# Stepwise mutation of a nanobody against a cyclophilin-like protein

The target was a bacterial cyclophilin-like domain-containing protein.

Target sequence: MKLTIGETVLTAALADNSSAKALEAKLKDGPITIQMEDYARMEKVGNLPFRLPTNDQSITTQAGDLILYLGRSFVIYYAPNSWRFTKLGHIEGVTAQELKKILGRGDVTVTLSQD

Starting nanobody sequence: QVKLQESGGGLVQPGGSLRLSCASSVPISSIDKMGWYRQAPGKQRELVAGIDSGGITMYADSVKGRFTISRDDAKNTVFLQMNSLTTEDTAVYYCNADFIEYDSLKRYWGQGTQVTVSS

Modelled complex:
């Protein structure tokens, strides 16, 4: 899966679960653009245009983790947080510092697309 | 509109205890997650403890064994019992409520209550 943030394109490995497979299936219908807000200086949060099945587990996030929260919210973590989350995937090939710079301060627009 | 009102903060000596309360303007049984976050000056807001509608709890490692989150659905209130406090626990503590409303994540915050641990 690709994430486009401004001029930057990142690649994420999708998790092996029904939630990530459902997201992948939705991406076959075209790219999904999400307006995301910064939350508590640890994550960017936006709403999917649909619900996905959940596979919640106790997770402490790492920078680059892609999370489904409450079956509807798409979350990009750039700092640790612990809660019951569904993991959708992980952004490859970036450090935490690089990811934080790419996401920027405040709001960000992210487009999800097929590889 | 969900309104959250924190109380119970204050000044306490190291090793002491405080109990925070968060009263909700709506039934907490209808809220997917409630939690306590804290933010020290110049630091990121961090999760301290959370409790879901089913009573499942989680804690930050730094407070595990010292803090206890609980809920009283009849009073629409969530509590944070804080024991064995240290100066590292000094922060503004915020109550949070998260749930899906009209197909969107809604997140609500209280105004915060100051906890100061100093000798």
């Amino acid at each position: 899966m690709k994430l486009t943030i401004g001029e930057t394109v990142l690649t994420a490995a999708l998790a092996d679960n029904s939630s990530a497979k459902a997201l992948e299936a939705k991406l076959k219908d075209g790219p999904i653009t999400i307006q995301m807000e910064d939350y508590a200086r640890m994550e960017k949060v936006g709403n999917l245009p649909f619900r996905l099945p959940t596979n919640d587990q106790s997770i402490t996030t790492q920078a680059g983790d892609l999370i489904l929260y409450l079956g509807r919210s798409f979350v990009i973590y750039y700092a640790p947080n612990s809660w019951r989350f569904t993991k959708l995937g992980h952004i490859e090939g970036v450090t935490a510092q690089e990811l934080k710079k790419i996401l920027g301060r405040g709001d960000v627009t992210v487009t999800l697309s097929q590889d | 509109q969900v309104k959250l009102q924190e109380s119970g903060g204050g000044l306490v000596q190291p090793g002491g205890s405080l109990r925070l309360s968060c009263a909700s303007s709506v039934p907490i049984s209808s809220i997917d997650k409630m939690g306590w976050y804290r933010q020290a000056p110049g630091k990121q807001r961090e999760l301290v403890a959370g409790i879901d509608s089913g009573g499942i709890t989680m804690y930050a490692d730094s407070v595990k064994g010292r803090f206890t989150i609980s809920r009283d659905d009849a009073k629409n209130t969530v509590f944070l019992q804080m024991n064995s406090l240290t100066t590292e626990d000094t922060a503004v503590y915020y109550c949070n409520a998260d749930f899906i409303e009209y197909d969107s994540l809604k997140r609500y915050w209280g105004q915060g209550t100051q906890v100061t641990v100093s000798s």

All structures and changes in binding described here were computed, not measured.

## Round 1: D52S

The D52S variant was predicted to gain affinity for the target and became the working design. At this CDR2 position, aspartate and serine both only grazed target W83. Elsewhere, binder framework residue Y37 gained a hydrogen bond to target N81. That bond, or the removal of a charge beside an aromatic ring, may have helped.

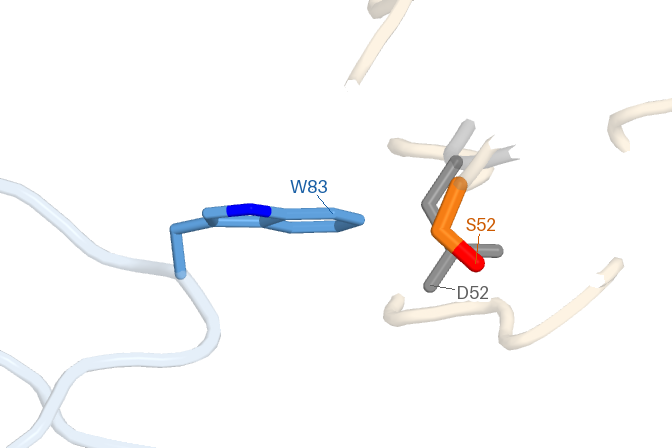
D52S beside target W83, with the old side chain in gray, the new one in orange and the target in blue. Only one of the repeated predictions is pictured each time, with dashes for its possible hydrogen bonds; a bond that most other predictions lack is treated as absent in the text.

## Round 2: R107A

Modelled with the target, the R107A variant was seemingly a much weaker binder, so arginine was kept. In CDR3, R107 had rested against target Y39 and formed a salt bridge with target E43. Alanine has neither the reach nor the charge for these roles, which probably explains why no reliable complex emerged.

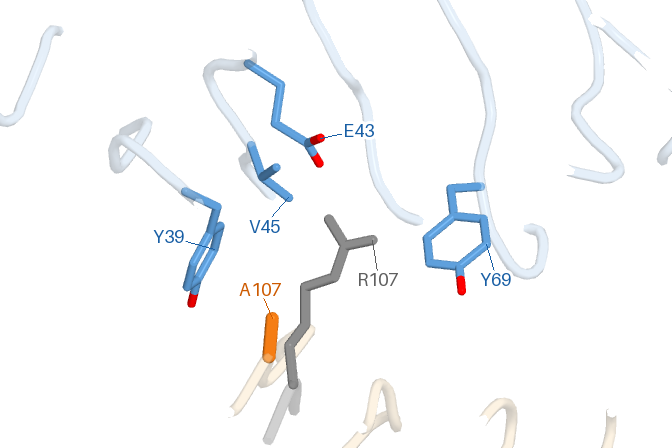
R107A with target Y39, E43, V45 and Y69.

## Round 3: G50Q

The predicted affinity of the G50Q variant was far lower than that of the working design, and it was discarded. G50, in CDR2, had made only marginal contact with target W83. The variant could not be placed with confidence, perhaps because a site occupied by glycine left no room for glutamine.

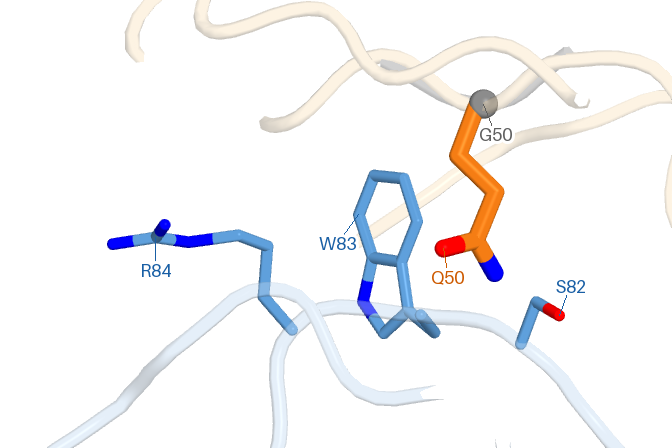
G50Q laid onto the earlier design's pose, with target S82, W83 and R84.

## Round 4: L105Y

The L105Y variant was predicted to lose much of its affinity and was dropped. The CDR3 leucine had lain against target Y69 and S73, whereas tyrosine yielded no dependable binding geometry. Its longer, rigid ring may have fitted poorly on a surface that accommodated a branched aliphatic chain.

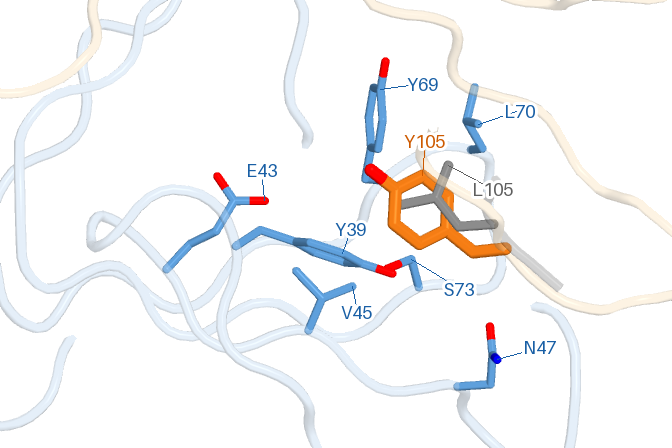
L105Y with target Y39, E43, V45, N47, Y69, L70 and S73.

## Round 5: N96F

In the model, the N96F variant appeared to bind far more weakly, and it was set aside. N96, in CDR3, had hydrogen-bonded to target Y39 in the starting design but had no persistent target contact in the working design. Phenylalanine left the binding mode uncertain, and lost contacts could not account for this.

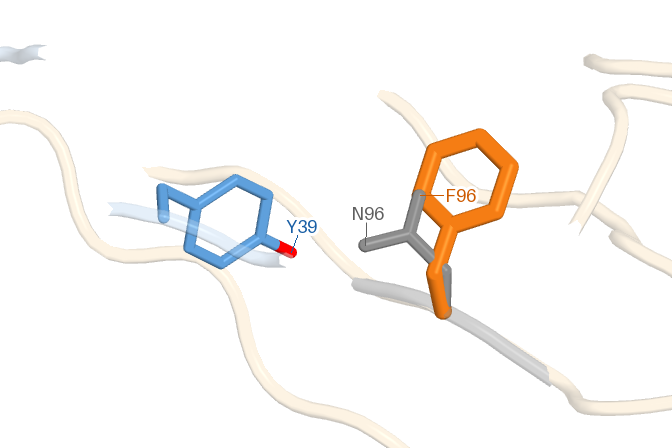
N96F laid onto the earlier design's pose, with target Y39.

## Round 6: N96G

Compared with the working design, the N96G variant had far lower computed affinity, so asparagine stayed. Again, no convincing complex was obtained. Since removing the side chain and enlarging it were both costly, excess bulk alone could not explain the sensitivity of this position.

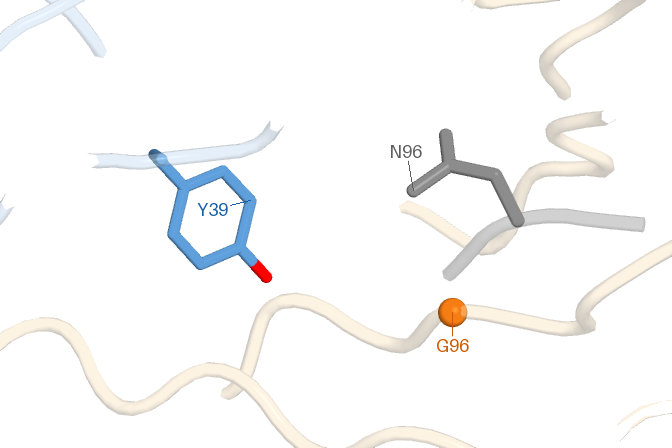
N96G with target Y39.

## Round 7: K106Y

The K106Y variant was predicted to gain affinity and was carried forward along with D52S. Neither lysine nor tyrosine at this CDR3 position touched the target consistently, and binder S104 lost a hydrogen bond to target N47. The contacts therefore did not explain the gain. An indirect effect on the loop carrying binder L105 and R107 was one possibility.

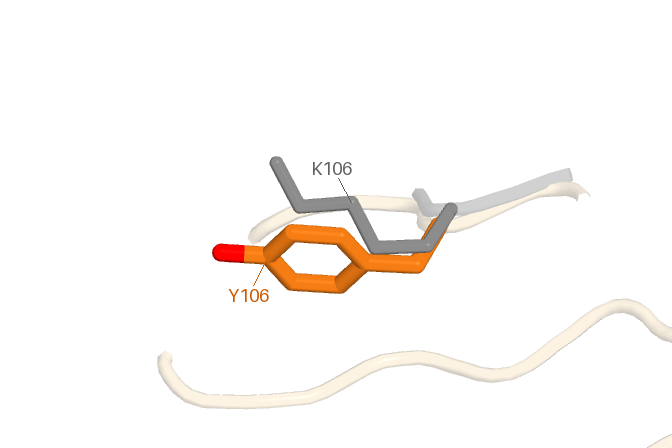
K106Y, with no target residue close enough to be drawn.

## Round 8: I100V

Modelled in the complex, the I100V variant was seemingly a stronger binder, and the mutation joined the working design. Both isoleucine and valine at this CDR3 position sat against target L70. Valine kept the hydrophobic, β-branched character with one carbon fewer and may have fitted more comfortably against the same partner.

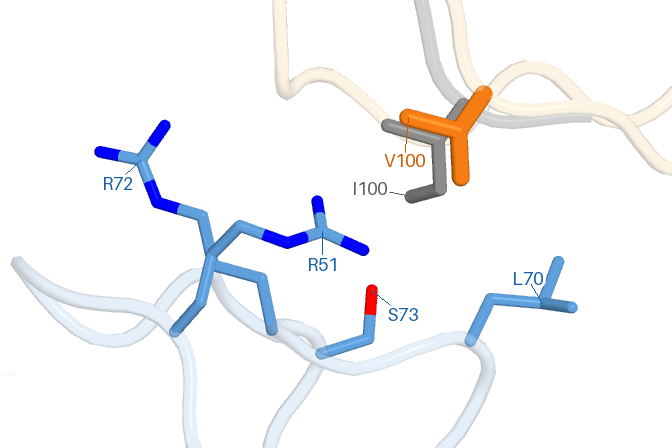
I100V with target R51, L70, R72 and S73.

## Round 9: D98N

The predicted affinity of the D98N variant was far below that of the working design, which kept its aspartate. D98, in CDR3, had both packed against and hydrogen-bonded to target Y69. Asparagine is nearly the same size, yet gave no trustworthy placement. This suggested a need for the charged carboxylate, a stronger acceptor for a tyrosine hydroxyl than an amide.

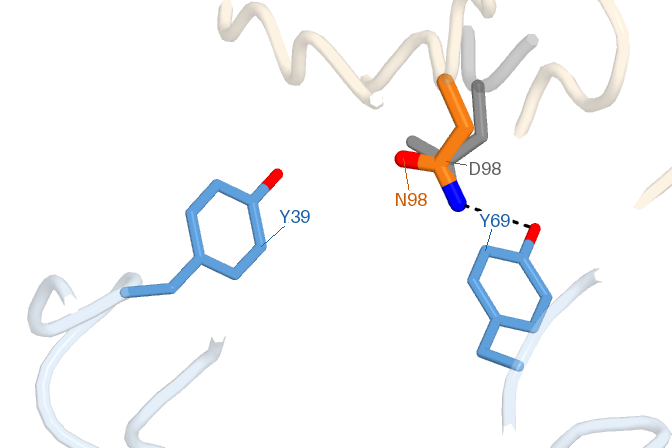
D98N with target Y39 and Y69.

## Round 10: L105V

The L105V variant was predicted to suffer a large loss of affinity and was not retained. Leucine had contacted target Y69, while valine touched target Y69, L70 and S73 and made a backbone hydrogen bond to target N47. Binder D103, R107 and W109 also gained packing with target R51, Y69 and A40, respectively.

In CDR2, however, binder I56 lost its contact with target R84, and binder M58 its contact with target S58. The shorter side chain may have drawn CDR3 inward at the expense of CDR2. Additional contacts around a mutation thus did not guarantee a better design.

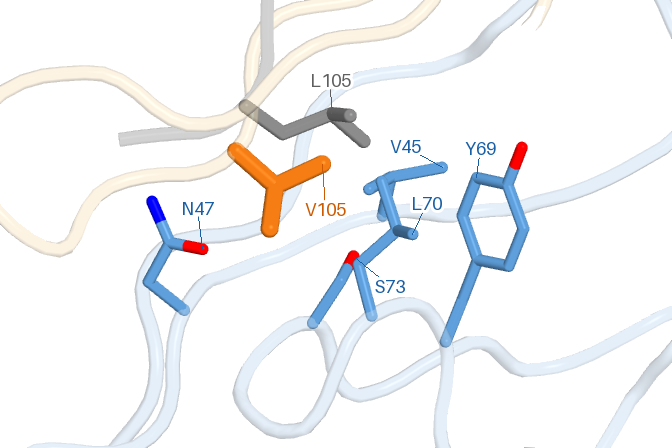
L105V with target V45, N47, Y69, L70 and S73.

## Round 11: G50L

When modelled, the G50L variant seemed a much weaker binder and was rejected. Glycine had only brushed target W83, and leucine produced no well-defined complex. A hydrophobic side chain might have been expected to suit a nearby tryptophan, but it fared poorly, as polar glutamine had, consistent with a shortage of space.

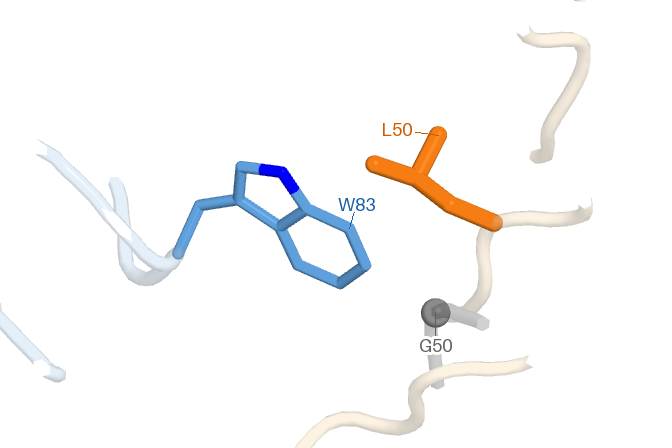
G50L with target W83.

## Round 12: I51V

The computed affinity of the I51V variant was about the same as that of the working design, which remained unchanged. Both side chains at this CDR2 position scarcely reached target W83, so the extra carbon of isoleucine probably contributed little to the interface.

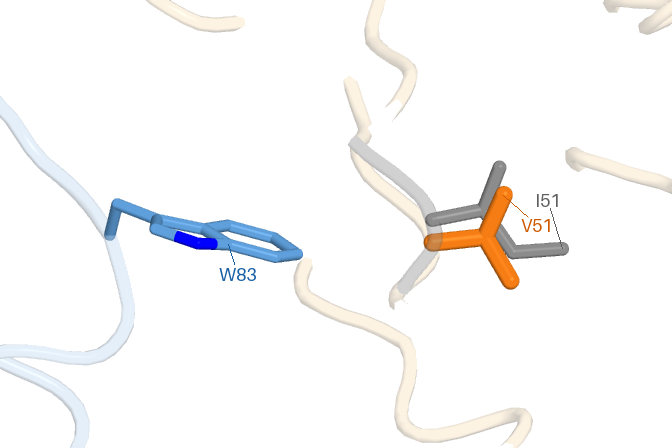
I51V with target W83.

## Round 13: S52D

The S52D variant, which restored the starting residue, was predicted to lose affinity sharply, and serine was kept. Contact with target W83 remained slight and offered no direct explanation. The result agreed with round 1, however, and may have reflected the cost of partly shielding a carboxylate from water without giving it a partner.

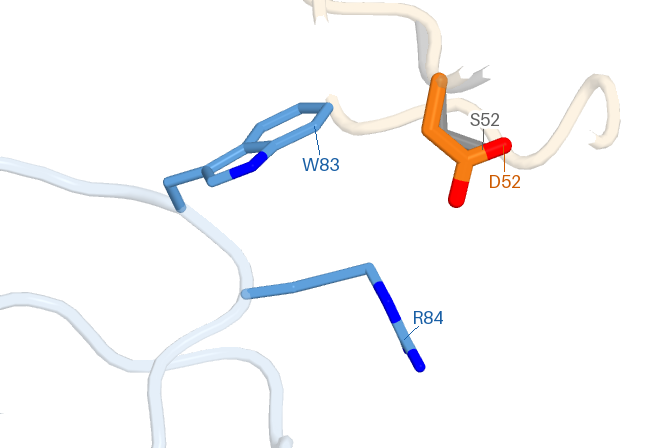
S52D with target W83 and R84.

## Round 14: N96D

Modelled with the target, the N96D variant appeared to be a far weaker binder and was discarded. Asparagine by now made glancing contact with target Y39, as did aspartate, so the contacts did not distinguish them. With the shape nearly unchanged, the added charge or the loss of the amide's hydrogen-bond donor was a plausible cause.

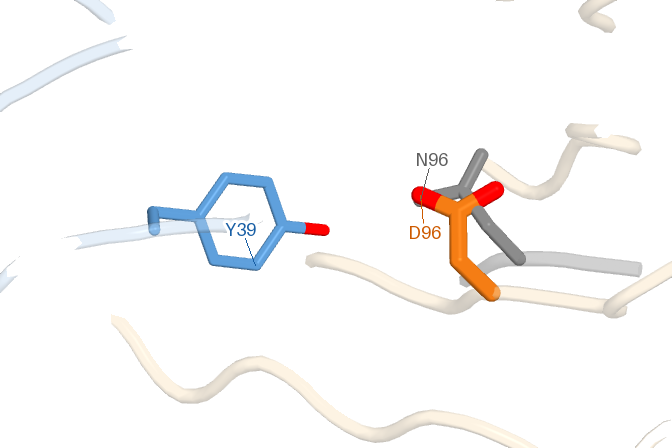
N96D with target Y39.

## Round 15: G50N

Relative to the working design, the predicted affinity of the G50N variant was much lower, and glycine remained. The light contact with target W83 gave way to an uncertain binding mode. Glutamine, leucine and asparagine had all fared poorly, suggesting that the site needed the small size or backbone freedom of glycine.

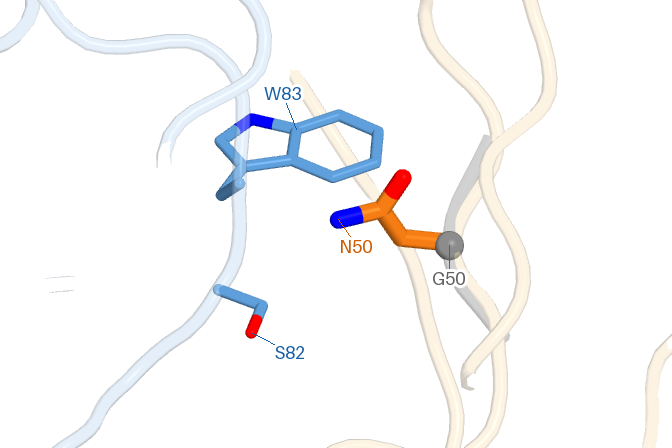
G50N laid onto the earlier design's pose, with target S82 and W83.

## Round 16: K33L

The K33L variant was predicted to lose a great deal of affinity and was dropped. K33, in CDR1, had lain against target W83, and no reliable arrangement was found with leucine. Lysine can offer an indole ring both a long aliphatic chain and a positive charge, and the shorter, neutral leucine probably could not substitute.

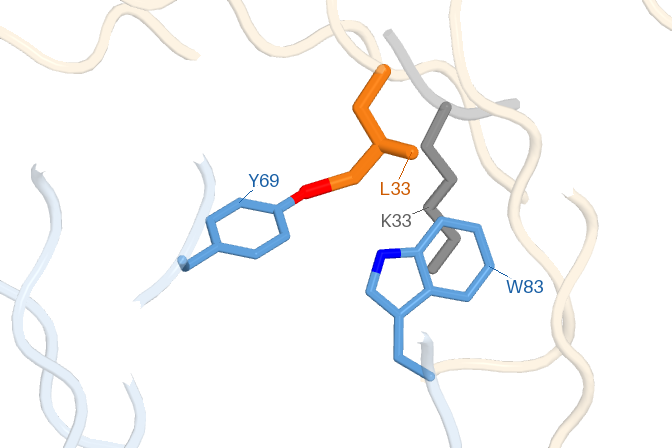
K33L with target Y69 and W83.

## Round 17: N96L

In the modelled complex, the N96L variant was seemingly a much weaker binder, and it was not adopted. Asparagine had grazed target Y39, whereas leucine made no lasting target contact. Binder framework residue W109 lost both its hydrogen bond and its packing with target Y39 and met target A40 instead, while binder M58 lost contact with target S58.

Together with the phenylalanine, glycine and aspartate results, this suggested that a small neutral amide at position 96 helped to organize the binder side chains around target Y39.

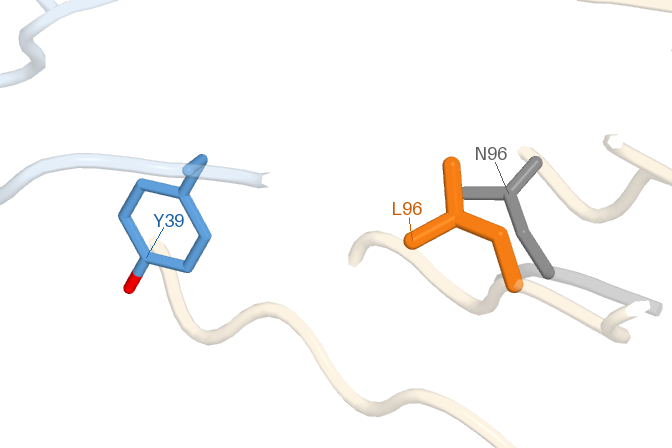
N96L with target Y39.

## Final design: D52S+I100V+K106Y

The best design carried D52S+I100V+K106Y and was predicted to bind far better than the starting nanobody. Confidence in its modelled interface was moderate.

Final sequence: QVKLQESGGGLVQPGGSLRLSCASSVPISSIDKMGWYRQAPGKQRELVAGISSGGITMYADSVKGRFTISRDDAKNTVFLQMNSLTTEDTAVYYCNADFVEYDSLYRYWGQGTQVTVSS

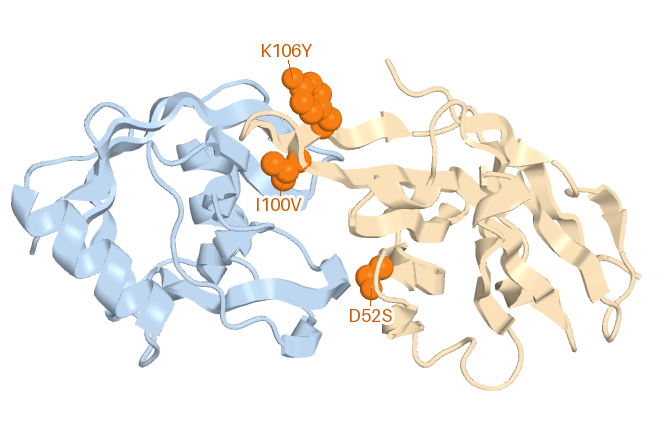
The whole final complex, with the target in pale blue, the binder in pale orange and the side chains changed by D52S+I100V+K106Y as orange spheres.

## What the predictions favored

The predictions favored a binder that engaged the target's aromatic residues and paired with nearby charges. In CDR3, this meant a long cationic R107 at target Y39 and E43, and both a D98 carboxylate and a leucine at position 105 against target Y69. Target L70 was better served by valine than by isoleucine at binder position 100. In CDR1, lysine was favored at position 33 against target W83.

Other contacts in the final model were not tested by mutation. Binder D103 formed salt bridges with target R51 and R72, binder M58 lay against target S58, S82 and W83, and binder D32 and I56 met target L70 and R84, respectively. The framework also took part, with binder Y37, Q44 and W109 hydrogen-bonding in turn to target N81, the R41 backbone and Y39.

Binder positions with little direct contact mattered too: the predictions favored glycine at 50, serine at 52, asparagine at 96 and tyrosine at 106, while isoleucine and valine were about equal at 51. They disfavored larger residues at 50, aspartate at 52, every replacement tried at 96, tyrosine or valine at 105, and the neutral substitutions tried at 33, 98 and 107.